# Swap by swap: a nanobody against a WYL domain-containing protein

The target is a WYL domain-containing protein.

Target sequence: MNVYEALAEMRRLSEEDRSFSFSFMSYNPTKGTSDGIVYVRRGVLRHRETKEHNKNADLIEGYTDLETGEPRRFYQPLLMTFNGQKLILV

Starting nanobody, numbered sequentially along the chain: EVQLVESGGGLVQAGGSLRLFCAASGFSISGEVMSWLRQAPGKRREWVALIFPDGKANYADSVKDRFTISRDNAKNTVSLQMNSLKPEDTAIYFCARVLVKYRPPPPKYFDYWGQGTQVTVSS

Computed backbone of the complex, before any changes:
């Protein structure tokens, strides 16, 4: 499963109100920093971003962490695992 | 023209060390997220290490505590110190820029330039 396939499956599950696990490397582009790998045990993507309509290559996904209730974001190329599977790099 | 040129690979005994280098041209690495990837013959490419502009690094579990990624912004280079090498570390190693602000057609998240550098670890 590559990153694009994992993102599509995350979107499909989120539209069905089904959670999933995933991990990603955190990144703050303003500071140029990372707090390391973030593990999400139960998450859903937030409803429709406009990134597929954004010609400026917006690579951010919004999600809700169902264990904390907090809205969070990650960068698509920094996605590491989905439901315990390591992702194939593209 | 963006180019990344990997070097420093070779044949090494298990338990040995190698240092890989990546020379960048056509862009400055100073503001970029840089990465090492590897691919063994007949296997999928996997992420090895990533370094952020401030020097913080993340590693795949399989290489954590054995490999150290570093950057030298003045020389426009990224390096990978590989210690305690194992036969399973045998692969072609690629340097890549992580494209966090741009998705070119066809979509991709990593830039690969050059042929990579072969690392072979004998038992």

All structures and binding changes here are computed by a model, not measured.

## 1. What does V33G + V98T do?

In the nanobody's CDR1 loop, V33 rests against target Y27. In CDR3, V98 only brushes target P77 and L78.

Prediction: Binding is much weaker. The model cannot place this mutant reliably, so its contacts are unknown. Losing one hydrophobic side chain and making another polar probably leaves this patch poorly covered.

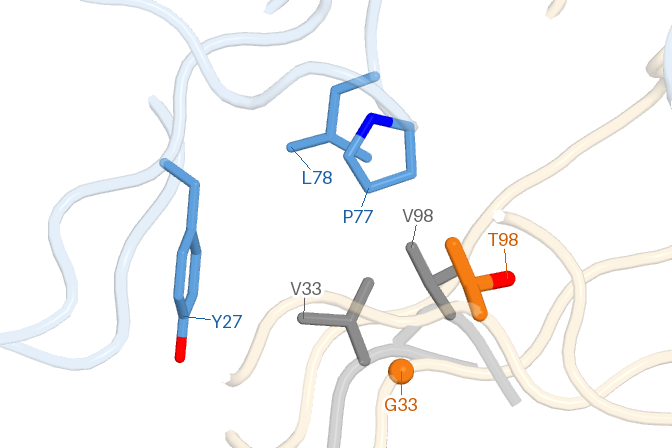
V33G + V98T beside target Y27, P77 and L78, with old side chains gray, new ones orange and target residues blue. Here and below, any dashes link polar atoms that lie close in one sampled model; the description keeps to bonds found in a majority of the models.

## 2. How does K56S + Y109L fare?

K56 in CDR2 touches target S34. Y109 in CDR3 contacts target V3, Y4, L59, Q76 and P77, and hydrogen-bonds to Q76.

Prediction: Binding is about the same. S56 makes only faint contact. L109 keeps target V3, Y4 and P77 and makes a backbone hydrogen bond to Y4, so leucine may cover enough of this hydrophobic surface. Neither swap is kept.

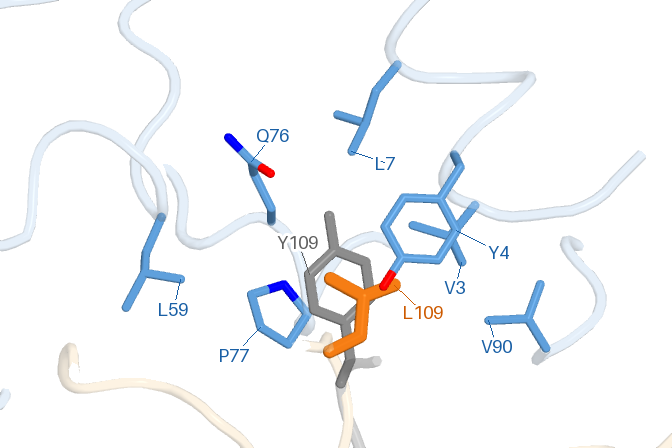
Y109L among target V3, Y4, L59, Q76 and P77.

## 3. What happens with D54L + K101W?

D54 in CDR2 lies against target T33 and shares a backbone hydrogen bond with G32. K101 in CDR3 grazes target N56 and L59.

Prediction: This mutant is far less likely to bind, by the model. No dependable structure emerges. Bulky hydrophobic groups may be poor substitutes for charged ones at these sites.

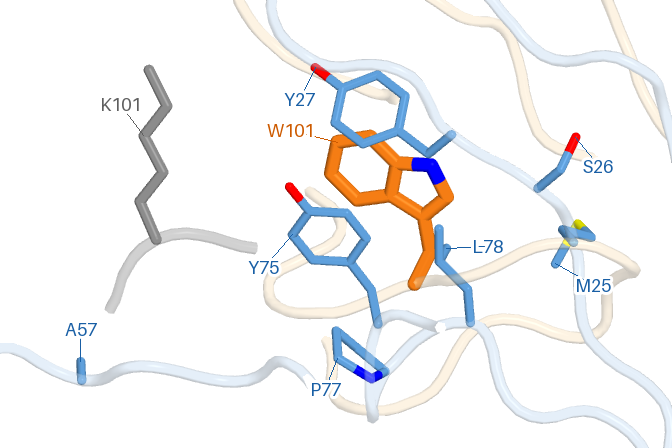
K101W, overlaid on the earlier design's pose, near target Y27, A57 and Y75.

## 4. Does F52H + L99F change binding?

F52 in CDR2 sits against target Y27, S34 and L78. L99 in CDR3 just reaches target L59 and P77.

Prediction: Binding weakens, and the mutant's placement is uncertain. The more polar histidine may suit target Y27 and L78 less well, or the added ring at 99 may crowd its loop.

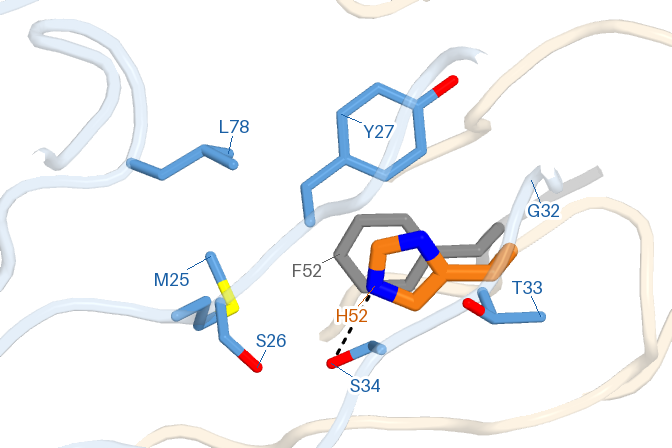
F52H near target M25, Y27, S34 and L78.

## 5. What about P53W + R103L?

P53 in CDR2 touches target G32, while R103 in CDR3 leans on target L59.

Prediction: The model expects weaker binding and settles on no clear arrangement. Tryptophan may be too large for the place a compact proline occupies, though losing the arginine could also matter.

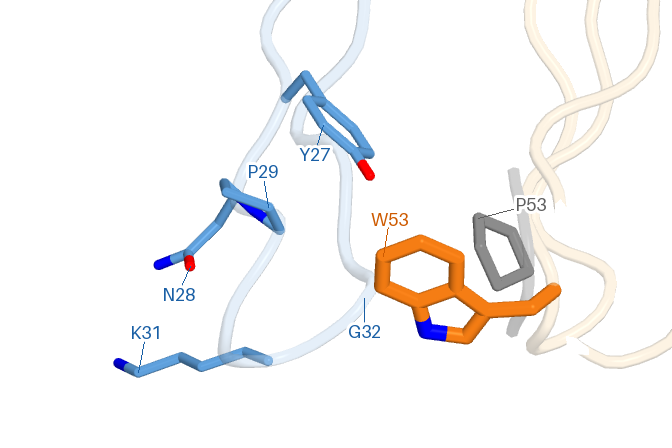
P53W beside target Y27, P29, K31 and G32.

## 6. Where does Y102P + R103H lead?

Both CDR3 residues meet target L59, Y102 lightly and R103 more closely.

Prediction: Binding hardly changes. P102 now rests on target N56, and H103 retains the contact with target L59, suggesting some tolerance in this stretch. The starting sequence remains the working design.

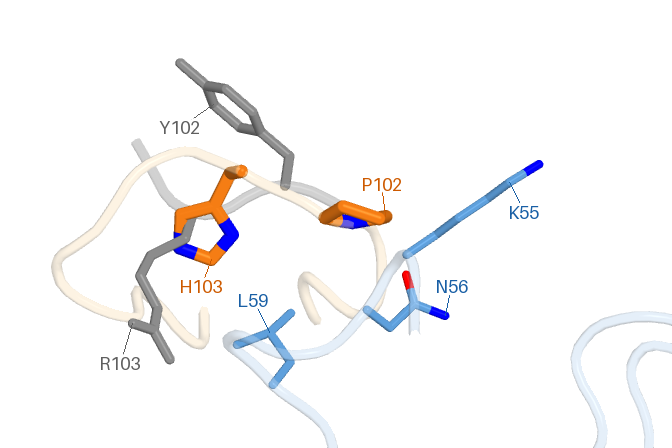
Y102P + R103H near target K55, N56 and L59, with the old binder overlaid on the new pose.

## 7. What does K56S + F110L do?

K56 contacts target S34, and F110 in CDR3 lies against target L89.

Prediction: Binding is stronger, and this mutant becomes the working design. L110 keeps target L89, while S56 only skims target S34. Elsewhere, binder F52 gains target M25 and binder V100 loses target Y75. Smaller side chains may let the nanobody settle differently, but the contacts offer no clear explanation.

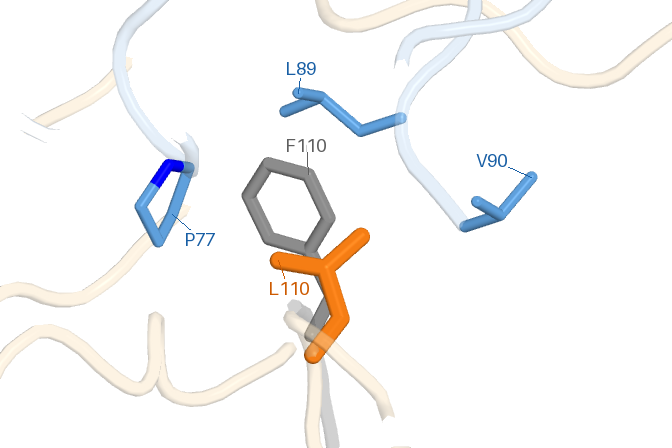
F110L beside target P77, L89 and V90.

## 8. How does V33I + Y109L compare?

V33 touches target Y27. In the working design, Y109 spans target V3, Y4, L59, Q76, P77 and V90.

Prediction: Binding stays roughly level, so neither swap is carried forward. I33 still meets target Y27. L109 gives up the hydrogen bonds to target Q76 and V90 but makes one to Y4, a trade that may about balance.

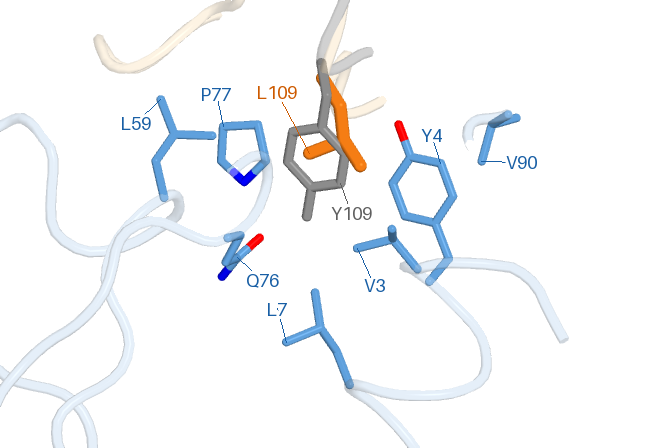
Y109L among target V3, Y4, Q76, P77 and V90.

## 9. What happens with V33Y + V100Y?

Both valines press on target Y27, and V100, in CDR3, also reaches target L78.

Prediction: Binding is far weaker, with no trustworthy model of the complex. Two large rings aimed at the same target tyrosine probably need more room than the site offers.

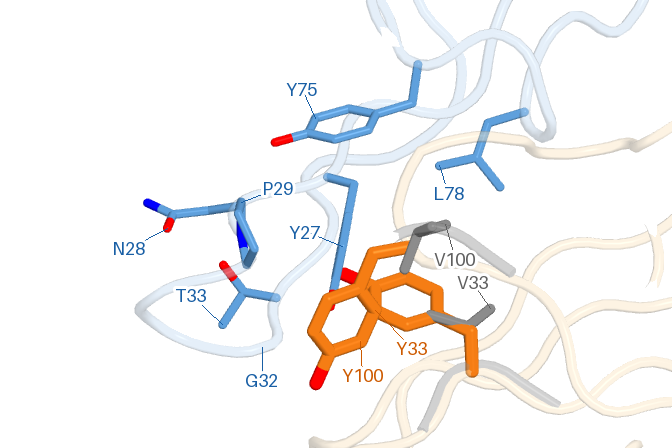
V33Y + V100Y, overlaid on the earlier design's pose, near target Y27, Y75 and L78.

## 10. Does K101A + K108I change binding?

These CDR3 lysines make glancing contacts, K101 with target N56 and L59, and K108 with target Y4.

Prediction: By the model, the mutant is less likely to bind. The replacements brush the same residues, and binder Y109 loses target V90. These contacts explain little, though removing two positive charges may contribute.

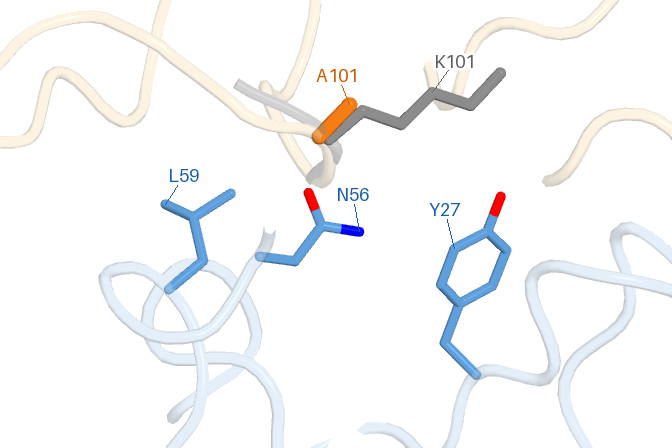
K101A near target Y27, N56 and L59.

## 11. What about L50Y + P104G?

L50 in CDR2 rests on target M25. P104 in CDR3 has no consistent contact with the target.

Prediction: Binding is much stronger, and both swaps enter the working design. Y50 bridges target M25 and L78, while G104 still makes no regular contact. Binder V100 gains target Y75 and a backbone hydrogen bond with target L59, though it loses L78, and binder K101 settles against target N56.

The ring plausibly fills hydrophobic space that leucine cannot reach, and glycine may free CDR3 to lie closer to the target. This mutant cannot separate the two effects.

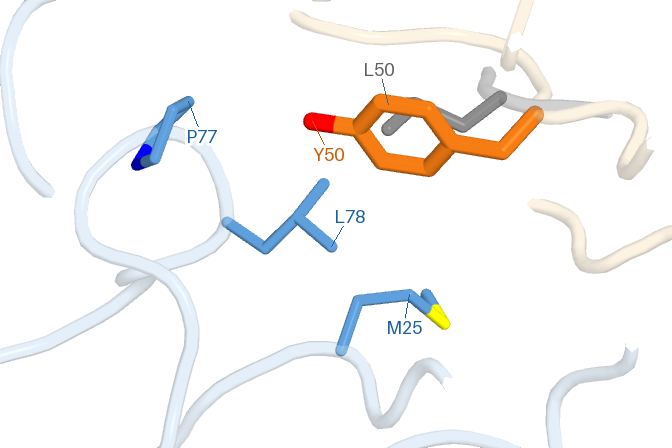
L50Y beside target M25, P77 and L78.

## 12. How does V33F + K108H fare?

V33 sits against target Y27, and K108 lightly touches target Y4 and L59.

Prediction: Much weaker binding follows. Both new residues keep those partners, but binder P53 loses target G32 and binder V100 loses target Y27. A ring at 33 may push other residues off the surface, which would also fit the V33Y mutant.

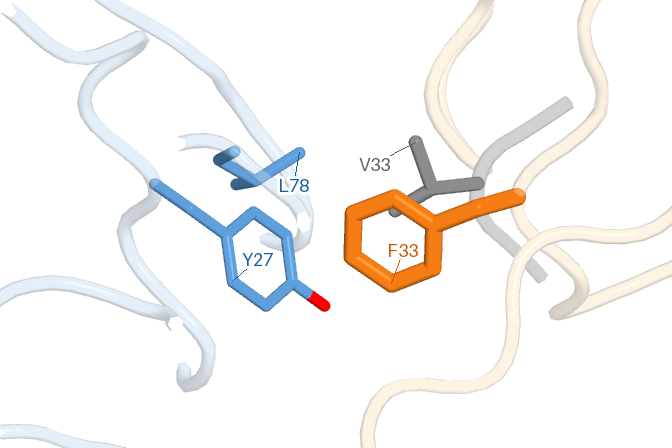
V33F next to target Y27 and L78.

## 13. What does V98F + L99W do?

V98 now contacts target L78, while L99 skims target L59 and P77.

Prediction: The mutant is far less likely to bind. F98 reaches target P77 as well as L78, and W99 only grazes P77. Binder V100 loses its backbone bond to target L59, and binder K101 leaves target N56. The extra bulk probably displaces CDR3.

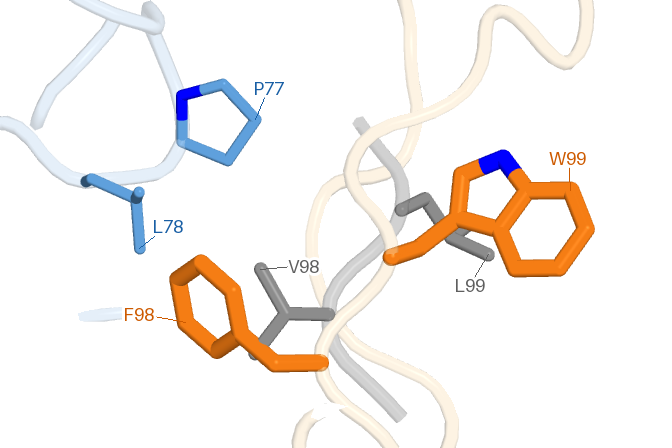
V98F + L99W beside target P77 and L78.

## 14. Where does N58T + V98N lead?

N58 in CDR2 touches target M25 and hydrogen-bonds to target S34. V98 lies on target L78.

Prediction: Binding is much weaker. T58 keeps target M25 but drops the hydrogen bond. N98 still meets target L78, yet CDR3 loses backbone bonds to target L59 and N56. Threonine may be too short to reach its partner, and a polar amide probably suits a leucine neighbor poorly.

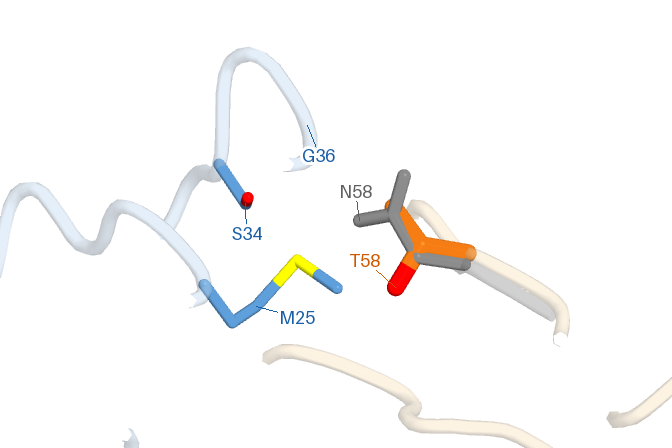
N58T near target M25, S34 and G36.

## 15. What happens with P53G + N58Y?

P53 contacts target Y27 and G32, while N58 meets target M25 and bonds to S34.

Prediction: Binding comes out weaker. Y58 spreads over target M25, S34, D35 and G36 and bonds to the backbone there, while G53 bonds to target G32. However, binder D54 loses target G32, and framework W47 loses target M25. Those losses, or a floppier CDR2 without proline, may outweigh the gains.

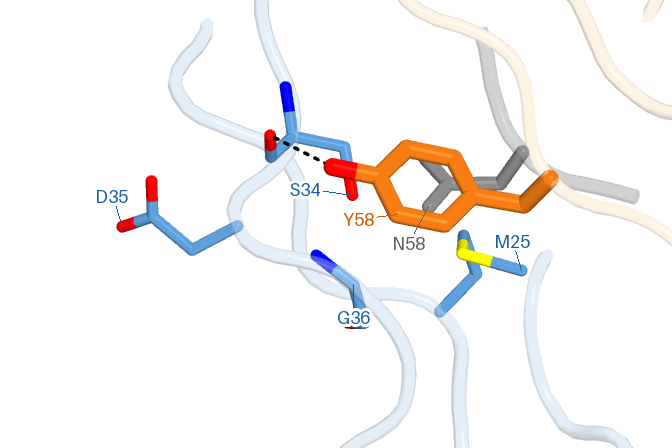
N58Y alongside target M25, S34, D35 and G36.

## 16. How does S56K + Y102G compare?

S56 brushes target G32, T33 and S34. Y102 leans on target L59 and forms backbone hydrogen bonds with target N56 and A57.

Prediction: The model expects far weaker binding. K56 bonds to the backbone of target S34. G102 keeps its backbone bonds but has no side chain to cover target L59. Glycine may also loosen the loop, although the restored lysine could share the cost.

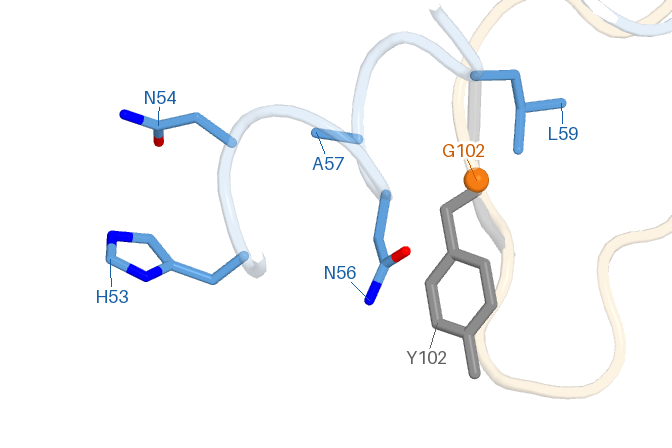
Y102G near target N54, N56, A57 and L59.

## 17. What about Y50L + Y102A?

Y50 spans target M25 and L78, and Y102 engages target N56, A57 and L59.

Prediction: Binding is weaker. L50 reaches only target M25, and A102 keeps just the backbone bond to target A57. Each shortened side chain gives up a hydrophobic contact, so either could be responsible.

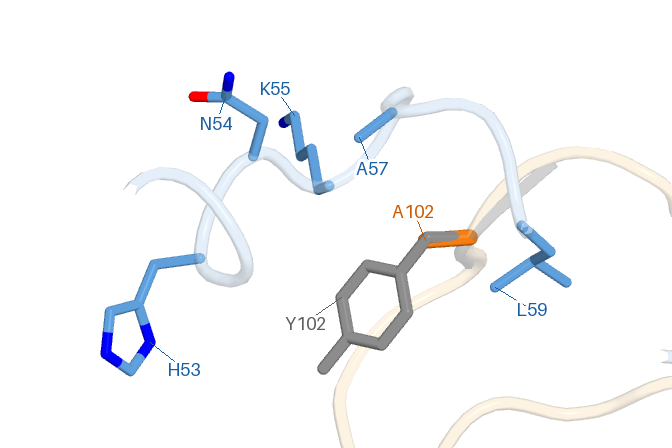
Y102A near target N54, A57 and L59.

## 18. Does V33I + Y102M change binding?

V33 touches target Y27. Y102 rests on target L59, with its backbone bonded to target N56 and A57.

Prediction: Binding is stronger, and both swaps join the working design. I33 reaches target L78 as well as Y27, while M102 keeps target L59 and the bond to A57. Binder D54 and S56 gain hydrogen bonds to target T33, and binder P107 meets target Y4.

Isoleucine may add reach without a ring's bulk, and flexible methionine may fit well against leucine. Since V33I brings no net gain in mutant 8, the credit stays with the pair.

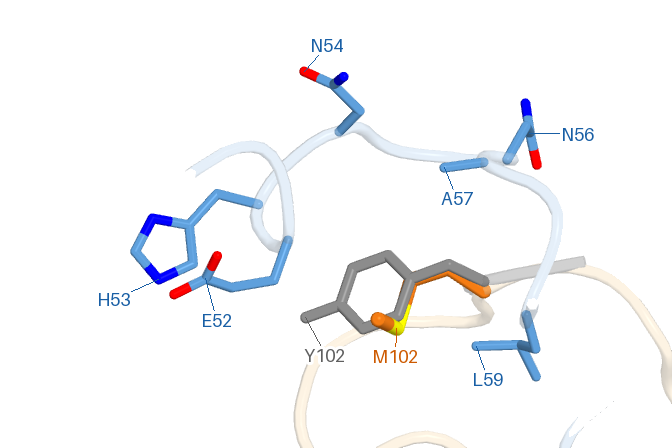
Y102M beside target N54, N56, A57 and L59.

## 19. What does Y50L + N58Y do?

Y50 covers target M25 and L78. N58 contacts target M25 and G36 and hydrogen-bonds to S34.

Prediction: This mutant is much less likely to bind, by the model. Y58 bonds to the backbone of target S34 and G36, but L50 falls short of target L78. Binder W47 loses target M25, and both bonds to target T33 vanish. As in mutant 15, tyrosine at 58 may gain contacts at its neighbors' expense.

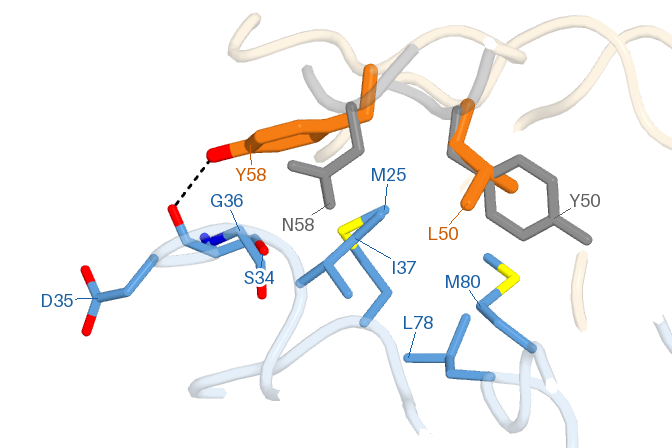
Y50L + N58Y among target M25, S34, G36, L78 and M80.

## What does this target want from a binder?

The best design overall is mutant 18, with much stronger predicted binding than the start. It carries V33I + L50Y + K56S + Y102M + P104G + F110L, and its interface is modelled with confidence.

Final sequence: EVQLVESGGGLVQAGGSLRLFCAASGFSISGEIMSWLRQAPGKRREWVAYIFPDGSANYADSVKDRFTISRDNAKNTVSLQMNSLKPEDTAIYFCARVLVKMRGPPPKYLDYWGQGTQVTVSS

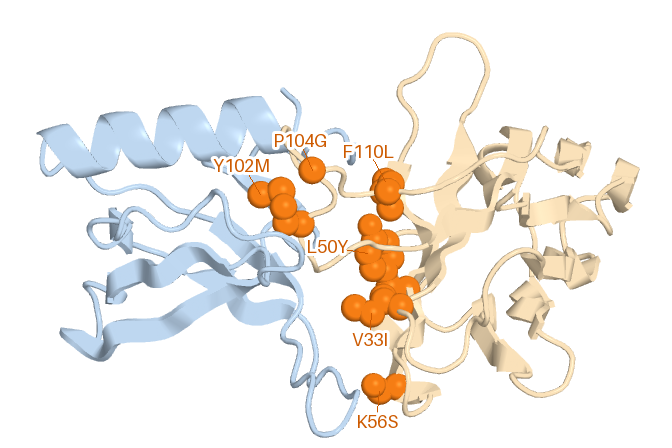
The final complex, with the target pale blue, the binder pale orange and the side chains that differ from the start shown as orange spheres.

Every mutant changes two residues, so single-position preferences are inferences. The predictions favor a closely fitted hydrophobic center over target M25, Y27, P77 and L78. That means aromatic rings at binder positions 50 and 52, with compact, branched side chains at 33, 98 and 100. Framework W47 and CDR3 L110 extend the cover to target L89. Position 109 covers target V3, Y4 and P77, and appears to accept tyrosine or leucine.

Around that center, the model favors small polar residues in CDR2, where D54, S56 and N58 hydrogen-bond to the target's G32–S34 loop, alongside a compact P53. It also favors a CDR3 backbone bonded to target A57 and L59. In the best design, that loop has K101 in a salt bridge with target D58, methionine at 102 against target L59, and glycine at 104.

The predictions argue against large rings at binder positions 33, 53, 58 and 98–101, polar residues at 98, and trimming 33 or 102 to the smallest side chains. A larger residue can gain contacts of its own while the design's predicted binding weakens, so each swap is best judged by what happens across the whole interface.